# Mutating a nanobody against a Bacillaceae SLAP domain-containing protein

The target, a SLAP domain-containing protein from Bacillaceae: MTLLFEEKWDRTIAPRDRQMFQTIYEQNPIEKGRLKFVPVRAAFNHQGCVLASVCILNGTEDWLLQDRLLYYKEKDDVVAKERFTHDLIIPSMTAVPWTFIYHPNSFIQPPSLHNWDISL

The starting nanobody (VHH): EVQLVESGGGLVQPGGSLRLSCAASGRTSSIYTMAWFRQAPGQEREFVAGISRSGDSTLYADSVRGRFTNSRDNSKNTLYLQMNSLRAEDTAVYYCAATEQNFFSWEHLYLAIIYWGQGTLVTVSS

Folding the sequences together gives this model.
């Protein structure tokens, strides 16, 4: 099991933030057979997009972030869904931080940014 | 919340220099990346320069590389843009921008921005 930062961010991340993700990784064991998105923070940008930062915990086979429909939920309600493609492979038994950006045209209802998660 | 206020814009001749400042106030400890964008009339807002929280990493648009220098003084919560060898095409409103986000693709920096200043006008005219 390991915590892996995407290459560009690994070179530039501040030590304080590295320690923060290390703590999240230590508090959230990777469960074999399970893909989980641990919420870290969410915010709106200037266009009303939701920027949702998570730690992706991959207990499955190598997971390619390509053409993946991901649901942004609040208190079990689907608030947004969007399809993501990135050149990011998350190895088996590996944790990777990432930020998903949901555009307003994907909103089924207005986001509040409370009690949220991301799932398949 | 964070407020960003730009200053230092003005009228300058081609080949001249200006230094822009952006003062950040409020909950500034949450700011990670700061950047400059600019917008000429009738055009989309475009990236100019970005700088990491530590100041160790900077990125410039190709159109300004070698002429502009982005820097940041965290003790003063201030972002600077030194603009040298100015050209007519640099005429634009310059915006200070900031985000609390990390772990996004660099090409998505515009979408990662949460805070914008009101802008300062730079006019390069002979």
């Amino acid at each position: 099991m390991t915590l892996l930062f995407e290459e560009k961010w690994d070179r530039t991340i501040a030590p304080r933030d590295r320690q923060m993700f290390q703590t999240i990784y230590e508090q959230n064991p990777i469960e074999k057979g399970r893909l989980k998105f641990v919420p870290v923070r969410a915010a709106f940008n200037h266009q009303g997009c939701v920027l949702a930062s998570v730690c992706i915990l991959n207990g499955t086979e190598d997971w390619l972030l390509q053409d993946r429909l991901l649901y942004y939920k609040e208190k079990d309600d689907v608030v947004a869904k969007e399809r993501f493609t990135h050149d990011l492979i998350i190895p088996s038994m590996t944790a990777v931080p990432w930020t998903f950006i949901y555009h307003p045209n994907s909103f089924i209802q207005p986001p509040s940014l409370h009690n949220w998660d991301i799932s398949l | 919340e964070v407020q960003l206020v730009e200053s230092g814009g003005g009228l300058v001749q081609p080949g001249g220099s200006l230094r822009l400042s952006c003062a950040a106030s409020g909950r500034t400890s949450s700011i990670y990346t700061m950047a400059w964008f600019r917008q000429a009339p009738g055009q989309e807002r475009e990236f100019v320069a970005g700088i990491s929280r530590s100041g160790d990493s900077t990125l410039y648009a190709d159109s300004v590389r070698g002429r502009f220098t982005n820097s940041r003084d965290n003790s003063k919560n201030t972002l600077y843009l030194q603009m040298n060898s100015l050209r007519a095409e640099d005429t634009a409103v310059y915006y200070c921008a900031a985000t609390e986000q990390n772990f996004f693709s660099w090409e998505h920096l515009y979408l990662a921005i949460i805070y914008w200043g009101q802008g300062t006008l730079v006019t390069v005219s002979s």

Numbering is sequential along each chain and follows no antibody scheme. All structures and binding effects here are computed, and only experiments could confirm them.

On one side of the site, target F5, W9, I13, F21, P97 and W98 form a largely aromatic patch, with A14 and D17 nearby. Target strands contribute R41, L51, S53, T99 and I101, while N45, H46, Q47 and H103 make a more polar flank. The nanobody meets this surface mostly through CDR3, along with Y32 in CDR1, R53 in CDR2 and framework W116. Each mutant is built on and compared with the incumbent, the best design so far.

## F104R

Predicted binding is weaker with F104R in CDR3, so the starting design stays. Binder F104 rests against target W9 and hydrogen-bonds to it through the backbone. The arginine mutant cannot be placed reliably, which leaves its contacts unknown, but a flexible, charged chain may be a poorer partner for the tryptophan here than a phenyl ring.

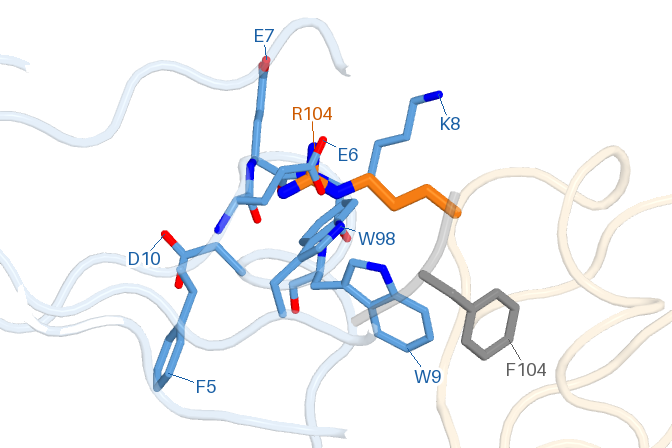
F104R laid onto the earlier design's pose near target K8, W9 and W98, with the old side chain gray, the new one orange and target residues blue. Here and below, any dashes link polar atoms that lie close in one sampled model; only those that persist from model to model count as bonds in the text.

## L111D

L111D, also in CDR3, scores far above the starting design and becomes the incumbent. Leucine offers only a backbone hydrogen bond to target N45. Aspartate keeps that bond, sits against target I101 and adds a hydrogen bond to target H103. Nearby, binder I114 gains contact with target N45, while binder I113 loses its backbone bond to target H46.

The likely explanation is that a short carboxylate can accept a hydrogen bond from the histidine, which a hydrocarbon side chain cannot do.

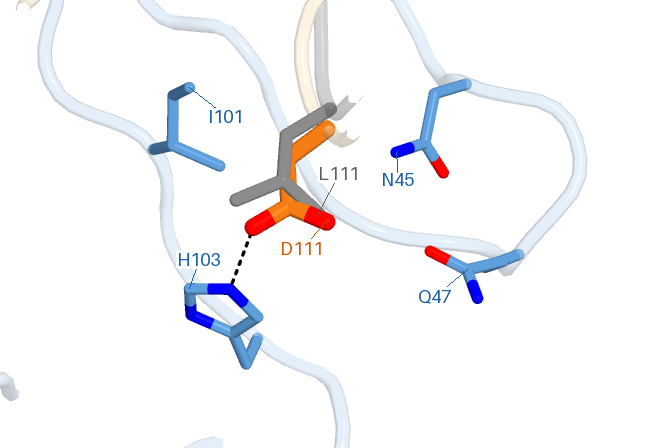
L111D with target N45, Q47, I101 and H103.

## T33D+R53K

Combining T33D in CDR1 with R53K in CDR2 weakens predicted binding, and the pair is dropped. Binder T33 only grazes target W9, whereas D33 forms a salt bridge with target K8. Binder R53 lies against target A14, which the lysine hardly reaches.

The pose also shifts, and binder F103 loses target F5, I13 and F21. An added salt bridge may not repay that much hydrophobic contact, though neither mutation can be blamed individually.

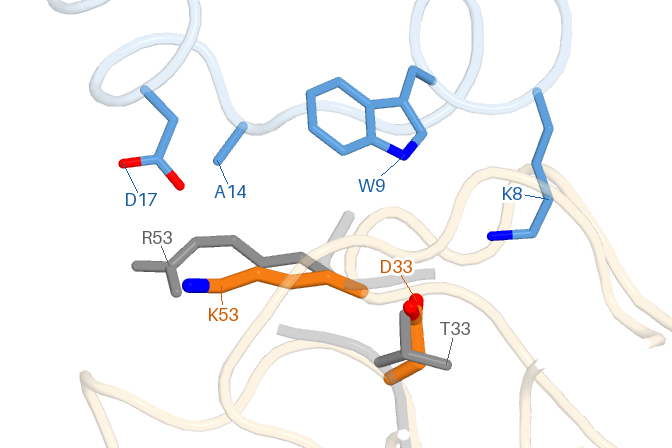
T33D+R53K with target K8, W9, A14 and D17.

## S57G

The CDR2 mutant S57G scores below the incumbent. Serine has no consistent target contact, and glycine just brushes target W9. Over in CDR3, binder Q101 loses its hydrogen bond to the backbone of target L51, I114 trades target N45 for L51, and I113 regains its bond to target H46. These mixed changes do not clearly explain the result. Serine stays.

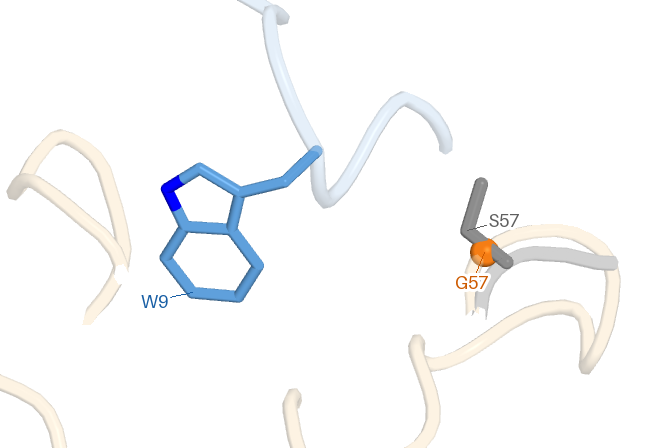
S57G near target W9, with the old binder laid onto the new pose.

## D111T

With D111T, predicted binding is far weaker. The incumbent's aspartate engages target N45, I101 and H103, while the threonine mutant has no dependable modelled position. Threonine can hydrogen-bond, but it is neutral and branches close to the backbone, so polarity alone appears insufficient here.

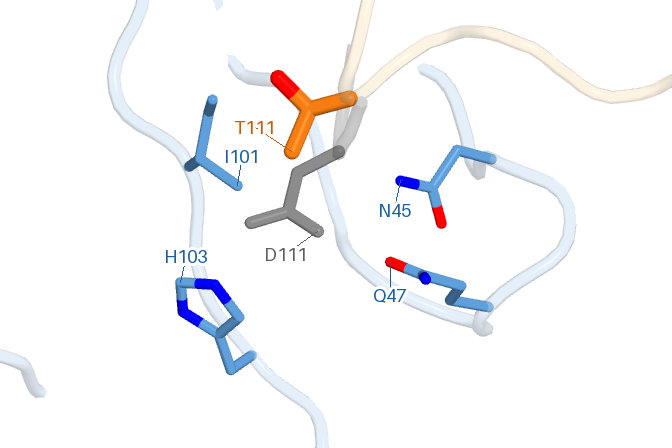
D111T beside target N45, Q47, I101 and H103.

## D111E

D111E scores far below the incumbent, which keeps its aspartate. The mutant complex is too uncertain to show whether the bonds to target N45 and H103 survive. Glutamate preserves the charge and adds one methylene group. Taken with leucine and threonine, this suggests that position 111 benefits from a carboxylate at aspartate's particular reach.

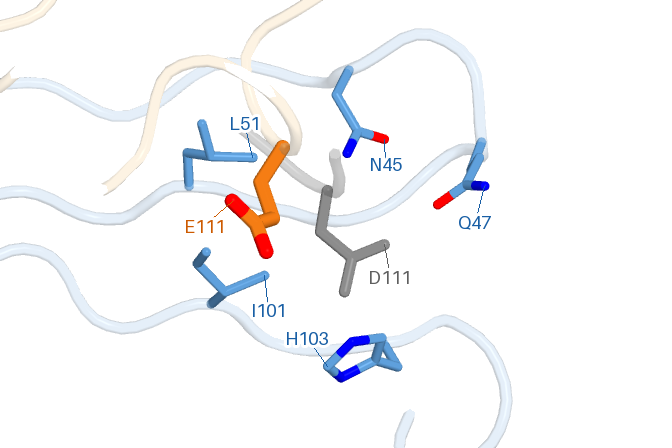
D111E with target N45, L51, I101 and H103.

## Y110G

Y110G in CDR3 makes predicted binding much weaker and is discarded. Binder Y110 lies against target H46 and Q47, and no trustworthy arrangement emerges for the mutant. Glycine removes the ring and frees the backbone, so lost contact surface and a looser loop could both contribute.

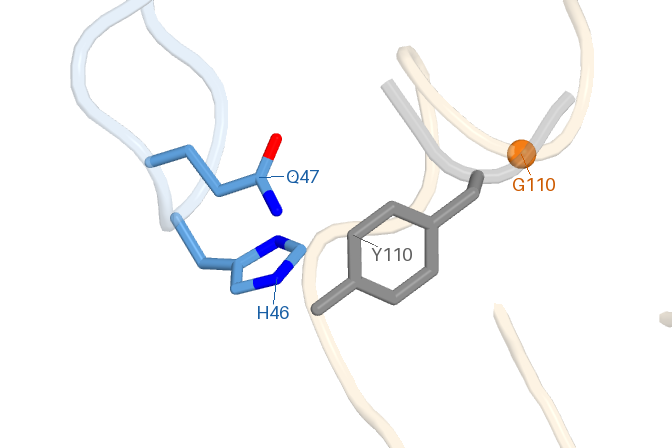
Y110G next to target H46 and Q47.

## F103Q

The CDR3 mutation F103Q scores far below the incumbent. Binder F103 nestles among target F5, I13, F21, P97 and W98, and its backbone hydrogen-bonds to that of target T99. The glutamine mutant's placement is unresolved. A polar amide is probably a poor fit among these nonpolar groups, because it would shed water with few bonding partners in return. Phenylalanine stays.

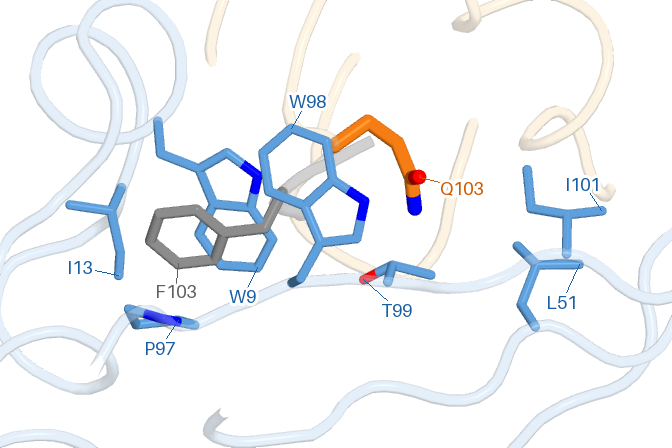
F103Q with target W9, I13, P97, W98 and T99.

## F104A

Predicted binding is far weaker for F104A, so it is not kept. In this incumbent, binder F104 only skims target W98 and T99, and alanine actually makes closer contact with W98. However, the pose shifts. Despite new hydrogen bonds from binder N102 to target T12 and from binder I113 to target H46, binder F103 loses target F5 and I13, and binder Y32 also loses I13.

Since arginine fares poorly here too, the phenyl ring may help position the loop even when its own contacts look light.

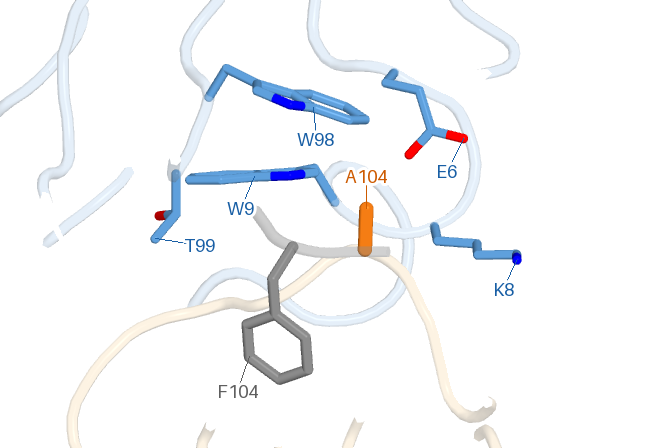
F104A among target E6, K8, W9, W98 and T99.

## S105P+I113W

Together, S105P and I113W in CDR3 score far below the incumbent, and both are dropped. Binder S105 hydrogen-bonds to target H86, while binder I113 makes only glancing contact with target N45 and H46. The mutant yields no reliable contacts to compare. Proline removes the hydroxyl and restricts the backbone, and tryptophan adds considerable bulk, so either or both could be responsible.

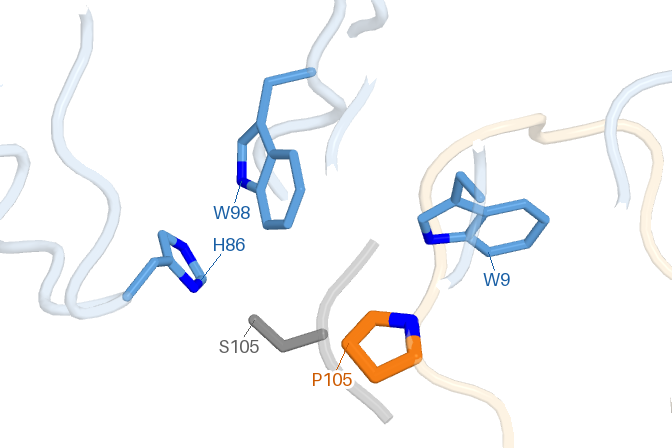
S105P laid onto the earlier design's pose near target W9, H86 and W98.

## A112Q

A112Q in CDR3 gives much weaker predicted binding. Binder A112 is only just in contact with target L51 and I101, and the glutamine mutant cannot be positioned with confidence. Light contact need not mean spare room: a longer, polar chain may crowd these hydrophobic residues. Alanine is retained.

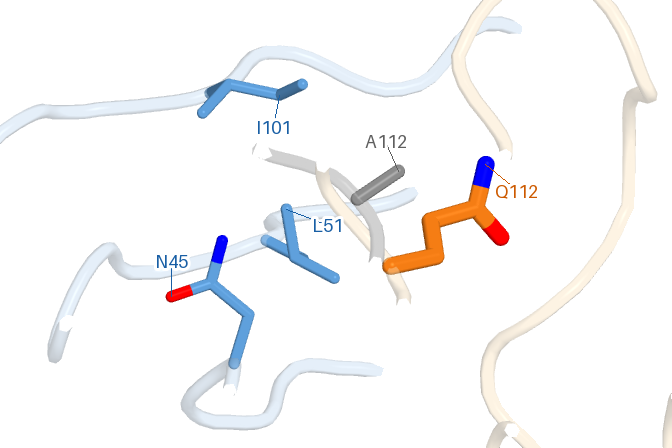
A112Q with target N45, L51 and I101.

## Q101F+N102F

Predicted binding is stronger with Q101F+N102F in CDR3, and both join L111D in the incumbent. Binder Q101 touches target L51 and hydrogen-bonds to its backbone and to target S53. F101 gives up those bonds and lies against target R41, A42, A43 and L51. At binder position 102, the backbone bond to target T99 persists, and the new ring adds contact with target W9, D17, F21 and R41.

The rings plausibly bury more surface beside binder F103, since even charged target residues have carbon atoms to lean on. The gain belongs to the pair, as they are introduced together.

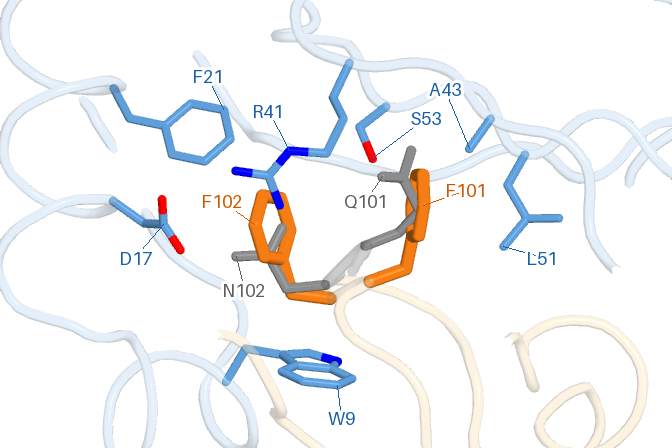
Q101F+N102F with target W9, D17, F21, R41, A43, L51 and S53.

## F103L

F103L scores below the new incumbent and is set aside. Binder F103 contacts target F5, W9, I13, F21, P97 and W98 and pairs with the T99 backbone, whereas leucine shows only a backbone hydrogen bond to W9. Binder F102 also loses target D17 and R41.

Gains elsewhere, including a salt bridge from binder D56 to target R11, apparently do not compensate. Alongside F103Q, this suggests that the patch favors a ring's size and shape as well as its hydrophobicity.

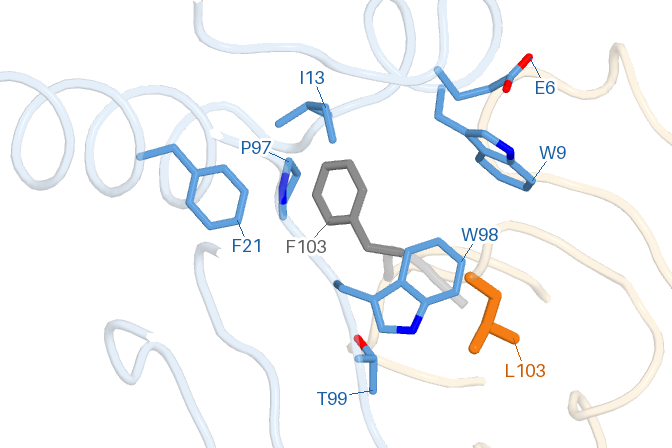
F103L among target W9, I13, F21, P97, W98 and T99.

## E100D

E100D in CDR3 strengthens predicted binding and is carried forward. Both residues make the same backbone hydrogen bond to target R41, so the local contacts do not explain the gain. Farther along the loop, binder Y110 gains a hydrogen bond and close contact with target H46, while binder W106 loses target K8. The shorter side chain may let CDR3 settle differently.

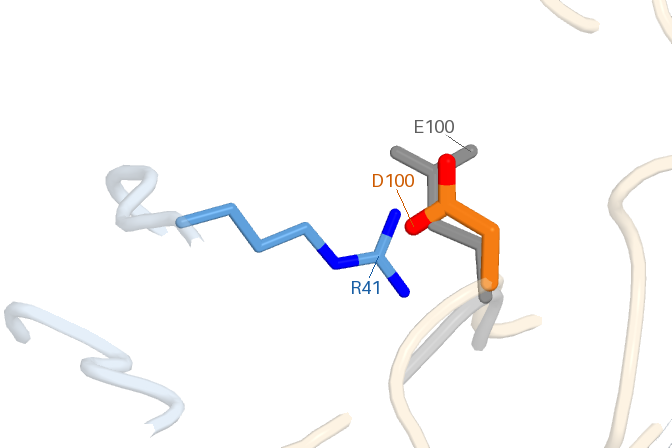
E100D beside target R41.

## D100E+F102N

The double reversion D100E+F102N scores below the incumbent, so D100 and F102 remain. Binder position 100 exchanges its backbone bond to target R41 for a salt bridge with target R16. Binder N102 keeps the bond to target T99 and adds one to the backbone of target D10, but the ring's contacts with target W9, D17, F21 and R41 disappear. Binder F104 also loses its hold on W9.

This fits a useful role for the ring at 102, although the simultaneous change at 100 prevents a clean attribution.

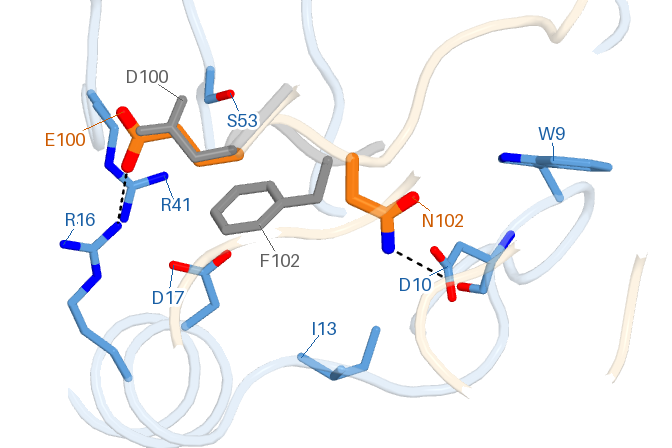
D100E+F102N with target W9, D10, R16, D17 and R41.

## Y32R

Y32R in CDR1 leaves predicted binding weaker and is not adopted. Binder Y32 rests against target W9, I13 and D17, hydrogen-bonding to D17 and the backbone of A14. Arginine replaces all of that with a salt bridge to D17, and binder R53 loses its contacts with target T12 and A14. Tyrosine probably suits this mixed surface because it supplies both a ring and a hydroxyl.

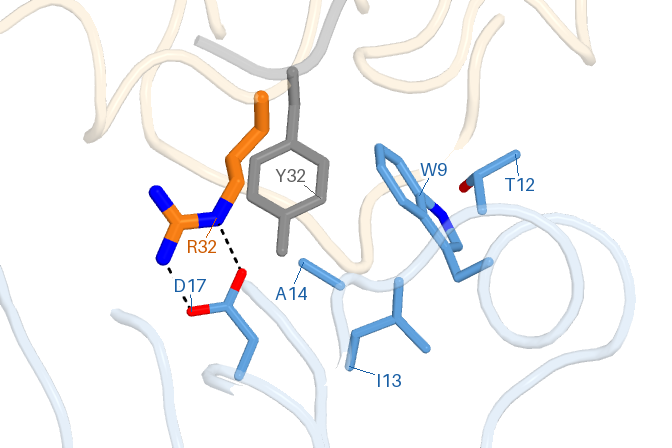
Y32R with target W9, T12, I13, A14 and D17.

## The resulting design and what the target favors

The best design is E100D+Q101F+N102F+L111D, which scores far above the start and has a confidently predicted interface.

Its sequence: EVQLVESGGGLVQPGGSLRLSCAASGRTSSIYTMAWFRQAPGQEREFVAGISRSGDSTLYADSVRGRFTNSRDNSKNTLYLQMNSLRAEDTAVYYCAATDFFFFSWEHLYDAIIYWGQGTLVTVSS

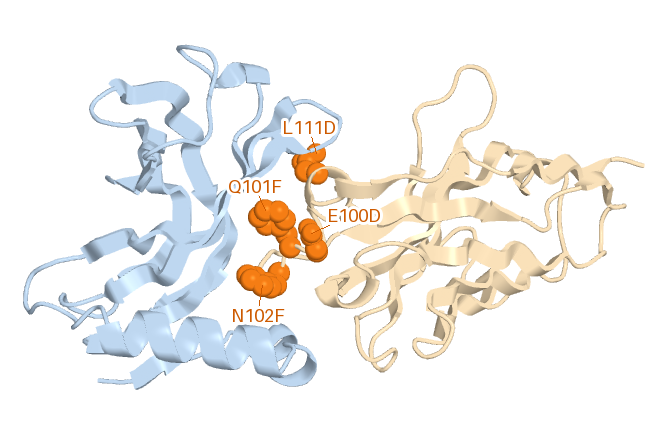
The whole final complex, with the target pale blue, the binder pale orange and the side chains of E100D+Q101F+N102F+L111D as orange spheres.

The predictions favor an aromatic run at binder positions 101 to 104. F101 covers the target strands around A43 and L51, F102 spans target W9 to R41, F103 occupies the hydrophobic patch, and F104 lies against W9. Binder Y32 complements them with ring contact and hydrogen bonds around target D17. On the polar flank, the preference is for aspartate at 111, facing target H103, and tyrosine at 110, against target H46 and Q47. Aspartate is also preferred to glutamate at 100, and alanine to glutamine at 112.

The predictions argue against removing the rings at binder positions 32, 103, 104 or 110, lengthening or neutralizing D111, or putting glycine at 57. They also give little reason to trade close packing for charge pairing, since every mutant that gains a salt bridge here loses other contacts and scores below its incumbent.